Editing a nanobody against a fungal A/B barrel protein

The target is a stress-response A/B barrel domain-containing protein from Ustilaginomycotina: MPVVHVVSFKYKDSVSSAERTELYNQFGTFQTECLYTDGKPYILDFQSSTENTSPENAGKGFHHIFISTFPSQDHVKYYLEQDPVHLAFVVKVKPALADAFIYDFEI

The starting design is this nanobody: QVQLQESGGGLVQAGGSLRLSCKASGITSDIDFTTWYRQAPGKERELVALIVGDDGQFTVDSVKGRFTISRDNVQNTVYLEMNNLKPEDTAVYYCNAFDREEGSMYWGQGTQVTVSS

Structure prediction before any mutation:
Amino acid sequence: MPVVHVVSFKYKDSVSSAERTELYNQFGTFQTECLYTDGKPYILDFQSSTENTSPENAGKGFHHIFISTFPSQDHVKYYLEQDPVHLAFVVKVKPALADAFIYDFEI
Amino acid sequence: QVQLQESGGGLVQAGGSLRLSCKASGITSDIDFTTWYRQAPGKERELVALIVGDDGQFTVDSVKGRFTISRDNVQNTVYLEMNNLKPEDTAVYYCNAFDREEGSMYWGQGTQVTVSS
């Protein structure tokens, strides 16, 4: 079952717009840089935004959103636990976050 | 051409310590992160630890508190300090470096760690 993995970041006020942009762009490289155990890219679809266009004004101050589609729960497990490109990014981004939202669902 | 050379492996008794070194040469662009992997006989290679920049570190739960990754930028060397070693830590240990500009991973040849009970 493919999995949609939704992530949104709220940055600390001390994090500059330049650093936020760098982190946003680095996440955008995952579709080509994240390789599964067979050495092939495994993120099936990727969408992201720096702007909440919802007229409801209920974004709770979150700055960025990233939506990735994975082939299965096993791929998500690998991504979270073993993928060095993703883990290196987590190490870099985690100190910059005031809050994060993560929601997965199968399609 | 980035080349990685591991050293510091060997035979040690359970509870002992080793320090592995991964020396990099031929660096022409910035290495984004360096990772230590291990592969036990008959098992898949698994990530053990990684370091990003000077201070960003990650270790997997099975070795947390026992293994520490660090970097010496003068020597272009990444270390894996392994303490309180257990027989299940027996494996060939490989270092890996990721060059984001090239989109390439570079591997060392590996160093054997054997922990006897």
């Amino acid at each position: 079952m493919p999995v949609v993995h939704v992530v949104s970041f709220k940055y600390k006020d001390s994090v500059s717009s330049a650093e936020r942009t760098e982190l946003y762009n680095q996440f955008g490289t995952f579709q080509t840089e994240c390789l599964y155990t067979d050495g092939k890219p495994y993120i099936l679809d990727f969408q992201s935004s720096t702007e909440n266009t919802s007229p409801e004004n209920a974004g709770k101050g979150f700055h960025h959103i990233f939506i990735s589609t994975f082939p299965s729960q096993d791929h998500v497990k690998y991504y979270l636990e073993q993928d060095p490109v993703h883990l290196a990014f987590v190490v870099k981004v985690k100190p910059a976050l005031a809050d994060a939202f993560i929601y997965d669902f199968e399609i | 051409q980035v080349q990685l050379q591991e050293s510091g492996g060997g035979l040690v008794q359970a509870g002992g310590s080793l320090r592995l070194s991964c020396k990099a040469s031929g660096i022409t662009s910035d290495i984004d992160f360096t990772t230590w992997y291990r592969q036990a006989p008959g098992k898949e290679r698994e990530l053990v630890a990684l370091i990003v920049g000077d201070d960003g570190q990650f270790t997997v739960d099975s070795v947390k508190g026992r293994f520490t990754i660090s970097r010496d930028n003068v020597q272009n060397t990444v270390y894996l300090e392994m303490n309180n070693l257990k027989p299940e830590d027996t494996a060939v240990y490989y270092c890996n470096a990721f060059d984001r500009e090239e989109g390439s991973m570079y591997w060392g040849q590996g160093t054997q760690v054997t922990v006897s009970s």

The nanobody rests against target helices. Its F33, L47, L50, V52, F58 and M105 cover a mostly nonpolar patch formed by the target's P84, V85, L87, A88 and V91, and its L47 backbone hydrogen-bonds to Q82. Binder D32 and R100 form salt bridges with target K92 and E33, respectively.

All structures and binding effects here are computed, not measured. Numbering runs sequentially along each chain, not by an antibody scheme. Each variant is compared with the working design, the best so far.

What does F58Y/M105L do? Binder F58 lies against target L87, and binder M105 against P84. The pair is predicted to diminish binding sharply. No reliable pose emerges, so neither the added hydroxyl nor the branched leucine can be singled out.

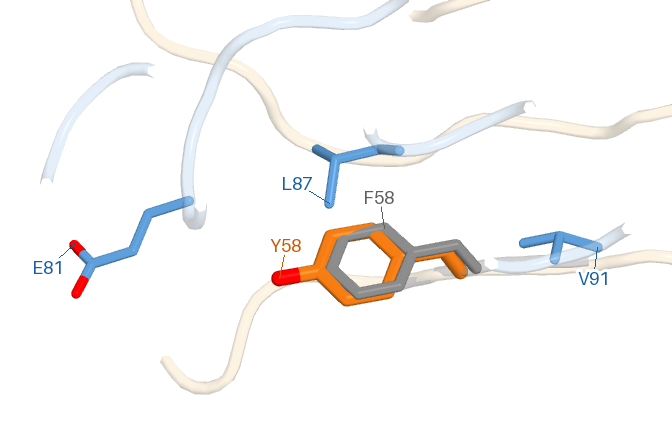
F58Y near target E81, L87 and V91, with the old side chain gray, the new one orange and target residues blue. Dashes in these pictures mark polar contacts in a single prediction; the text counts only contacts that most of the models share.

How does L50I/F58Q fare? Both original residues, in CDR2, touch target L87, and L50 also meets A88. Predicted binding falls steeply, and the nanobody's position becomes uncertain. Polar glutamine may cover L87 poorly, while isoleucine branches closer to the backbone than leucine.

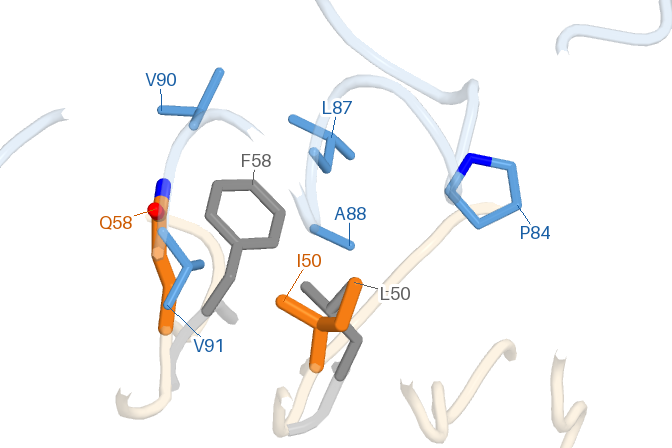
L50I/F58Q with target P84, L87, A88, V90 and V91.

What about F33L/R100S? Binder F33 spans target P84, V85 and A88, while R100 touches Q26 and pairs with E33. These edits are predicted to diminish binding greatly, leaving no dependable pose. Giving up an aromatic face and a charge together may weaken two anchors.

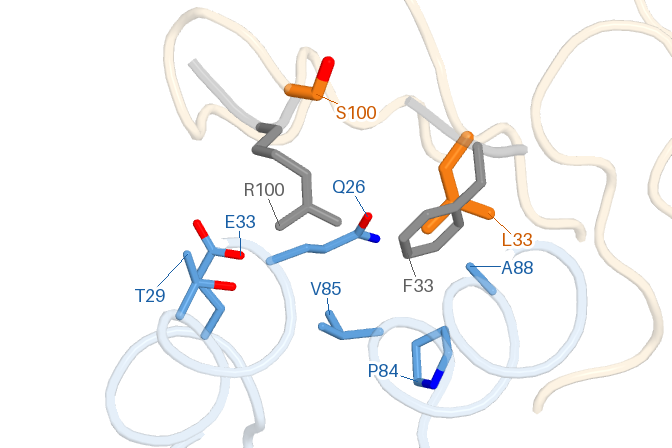
F33L/R100S with target Q26, T29, E33, P84, V85 and A88.

What happens with L50F/F58V? The binder's leucine contacts target L87 and A88, and its phenylalanine contacts L87. A large loss of binding is predicted, with no settled placement. Both replacements are hydrophobic, which suggests that shape matters here too.

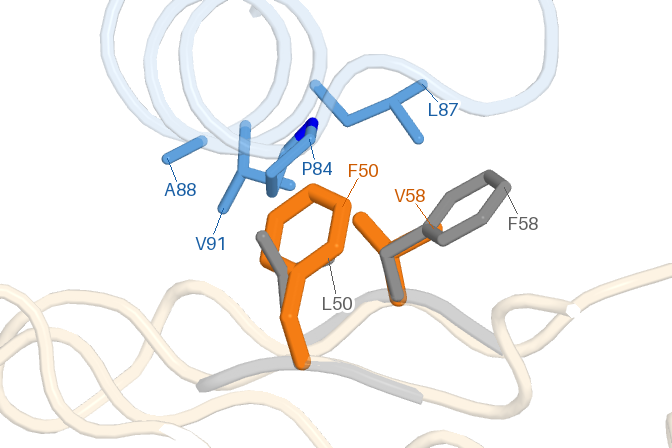
L50F/F58V laid onto the working design's pose, with target P84, L87, A88 and V91.

How does F33Y/L50N compare? Together, binder F33 and L50 cover target P84, V85, L87 and A88. The variant is predicted to diminish binding severely and has no trustworthy pose. Both edits bring polar groups to a surface with few side chains able to hydrogen-bond, a plausible cost.

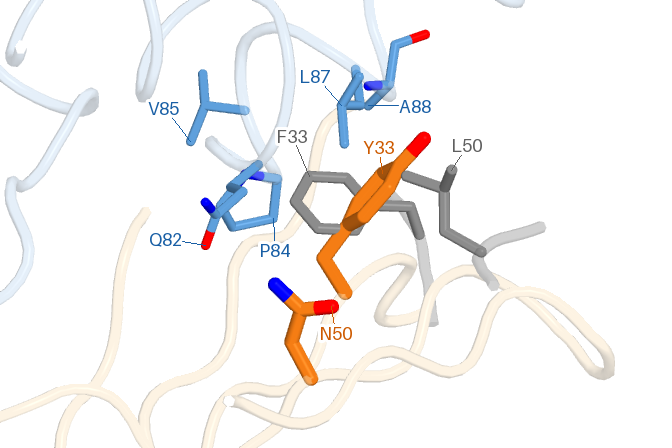
F33Y/L50N with target Q82, P84, V85, L87 and A88.

What comes of Q57F/F98V? Binder Q57 only grazes target V91, while F98 in CDR3 leans on E33. Computed binding drops far, and the complex is poorly defined. Valine may be too short to replace the ring, though the bulk added at 57 could also matter.

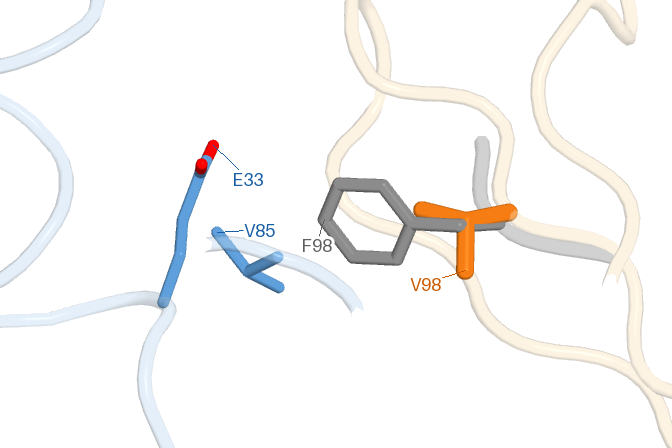
F98V laid onto the working design's pose, with target E33 and V85.

Where does L50M/F98N lead? Binder L50 sits on target L87 and A88, and F98 on E33. This combination is predicted to diminish binding. M50 keeps both contacts and adds P84, but N98 has no steady partner, and binder L47 stops packing against Q82. Losing the ring at 98 may outweigh methionine's reach.

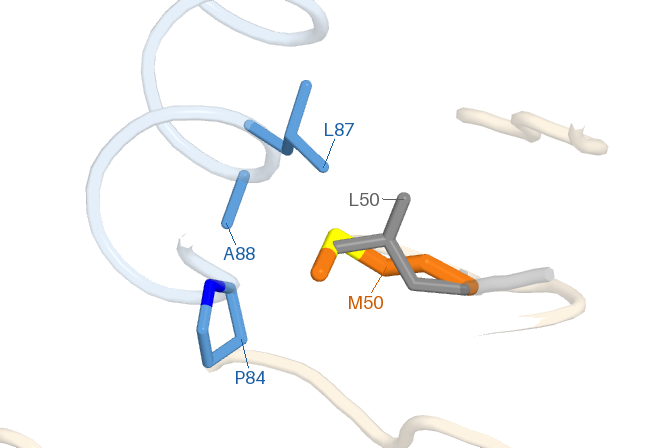
L50M with target P84, L87 and A88.

What is the effect of D32E/F33M? In CDR1, D32 pairs with target K92, and F33 covers P84, V85 and A88. The prediction is much weaker binding, without a credible pose. Charge and hydrophobicity are retained, so the more flexible side chains may simply fit less well.

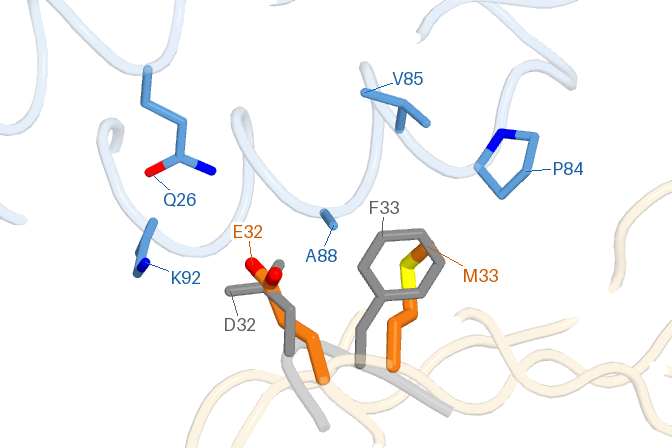
D32E/F33M with target Q26, P84, V85, A88 and K92.

And L50S/F58W? The outgoing binder residues share target L87, with L50 also touching A88. Together the edits are predicted to diminish binding heavily, and placement is unresolved. Serine could leave a gap that a larger ring nearby cannot fill.

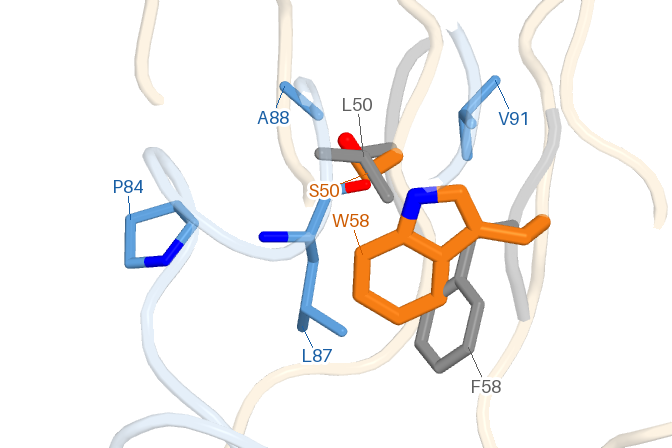
L50S/F58W laid onto the working design's pose, with target P84, L87, A88 and V91.

What does G56R/F98Y bring? Binder G56 brushes target V91, and F98 rests on E33. Modelled binding declines steeply, with no convincing pose. Arginine might strain a loop suited to glycine or be repelled by target K92 and K94, but its effect cannot be separated from tyrosine's.

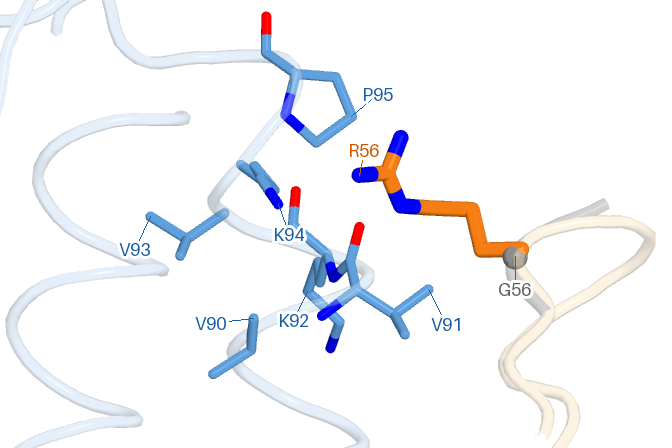
G56R laid onto the working design's pose, with target V90, V91, K92, V93, K94 and P95.

How do F33Y/L50M work together? Binder F33 meets target P84, V85 and A88, and L50 meets L87 and A88. They are predicted to diminish binding by a wide margin. M50 again adds P84, but Y33 loses V85, and the binder also gives up D32's salt bridge to K92 and R100's contact with Q26. The hydroxyl may shift how the nanobody sits.

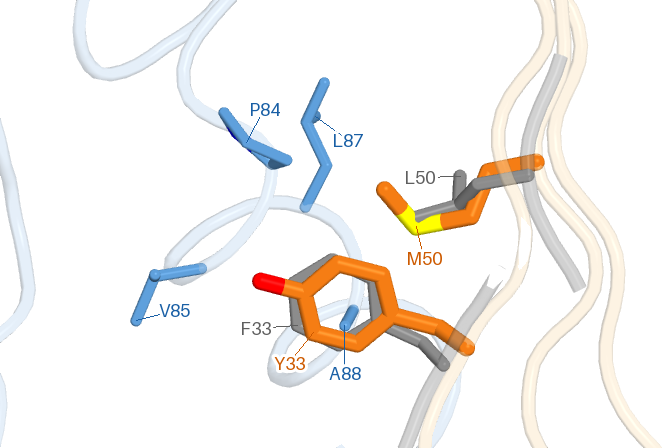
F33Y/L50M with target P84, V85, L87 and A88.

What follows from L50I/R100T? Binder L50 touches target L87 and A88, while R100 reaches Q26 and E33. Binding is expected to fall greatly, and no firm pose is found. Threonine cannot form the salt bridge, although isoleucine may share the responsibility.

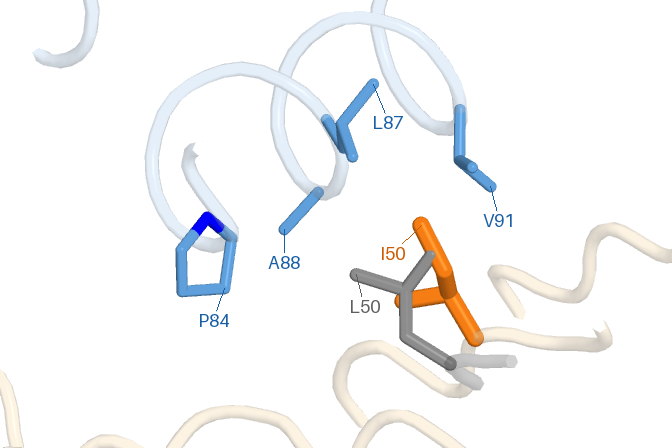
L50I with target P84, L87, A88 and V91.

How does Q57K/F58W perform? Binder Q57 skims target V91, and F58 presses on L87. This variant is predicted to diminish binding drastically, and its position is unclear. Both variants carrying W58 do poorly, hinting that tryptophan is too large, though neither isolates it.

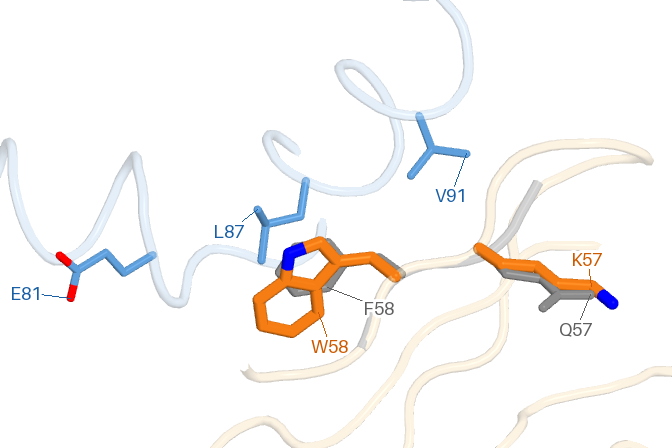
Q57K/F58W laid onto the working design's pose, with target E81, L87 and V91.

What about E101S/M105H? In CDR3, E101 has no stable target contact, while M105 lies on target P84. The pair is predicted to boost binding and becomes the working design. S101 also lacks a partner, and H105 only grazes L35, P84 and V85, but binder V52 gains contact with K92 and F98 with V85. The edited residues' own contacts do not explain the gain; the loop may settle differently, or benefit from less negative charge near target E33.

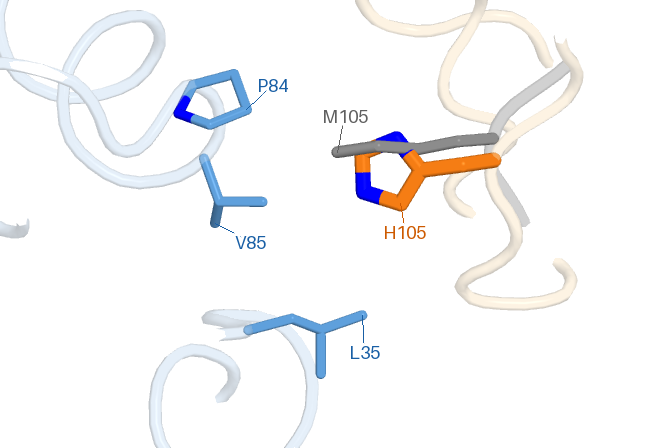
M105H with target L35, P84 and V85.

What does F98Y/G103L do on this background? Binder F98 now contacts target E33 and V85, and G103 hardly reaches E33. These edits are predicted to boost binding, and both join the working design. Y98 keeps the ring's contacts and adds a hydrogen bond to E33, against which L103 also packs. Binder L50 loses L87, and R100 no longer lies near the like-charged K92.

Closer engagement of E33 probably helps, though neither edit can take sole credit. The earlier loss with F98Y may therefore reflect G56R or the different CDR3 background.

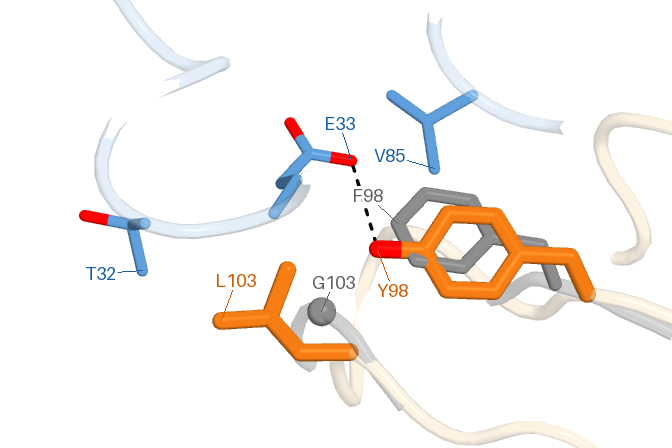
F98Y/G103L with target T32, E33 and V85.

What happens with Y98K/R100M? Binder Y98 hydrogen-bonds to target E33 and packs against it and V85, while R100 touches Q26 and forms a salt bridge with E33. The change is predicted to diminish binding sharply, so the working design stays. K98 takes over the salt bridge, M100 only brushes T29 and E33, and binder L50 trades P84 for L87. Charge pairing alone apparently cannot replace the packing and hydrogen bond that are lost.

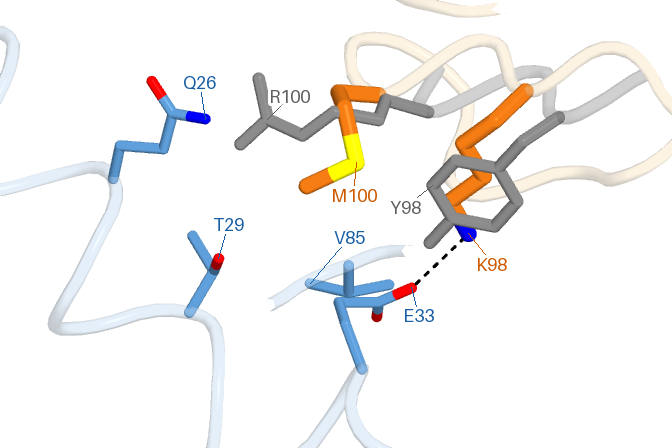
Y98K/R100M with target Q26, T29, E33 and V85.

The best design overall carries F98Y/E101S/G103L/M105H. It is predicted to bind far better than the start, with a confidently modelled interface: QVQLQESGGGLVQAGGSLRLSCKASGITSDIDFTTWYRQAPGKERELVALIVGDDGQFTVDSVKGRFTISRDNVQNTVYLEMNNLKPEDTAVYYCNAYDRSELSHYWGQGTQVTVSS

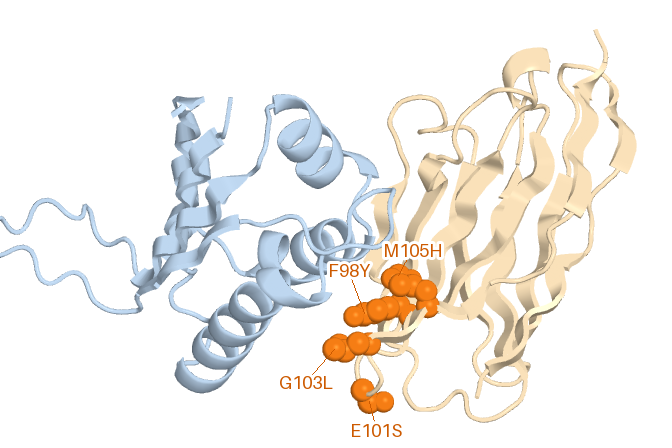
The final complex, with the target pale blue, the binder pale orange and side chains that differ from the start as orange spheres.

The predictions favor well-fitted hydrophobic side chains over the target's nonpolar patch: binder F33 on P84, V85 and A88, L50 on P84 and A88, V52 on A88 and V91, and F58 on L87. Framework L47 adds packing on Q82, P84 and L87 and a backbone hydrogen bond to Q82.

Around target E33, they favor a combination of an aromatic hydrogen-bond donor at binder 98, a long positive side chain at 100 and a leucine at 103. The accompanying S101 and H105 are favored as a pair, despite little direct contact.

They argue against replacing binder F33, L50, F58 or R100, even with similar residues, and against removing the ring at 98. Larger residues at 56 and 57 also appear only in variants with weaker predicted binding. Because every edit was tested with a partner, these preferences are firmer for combinations than for single positions.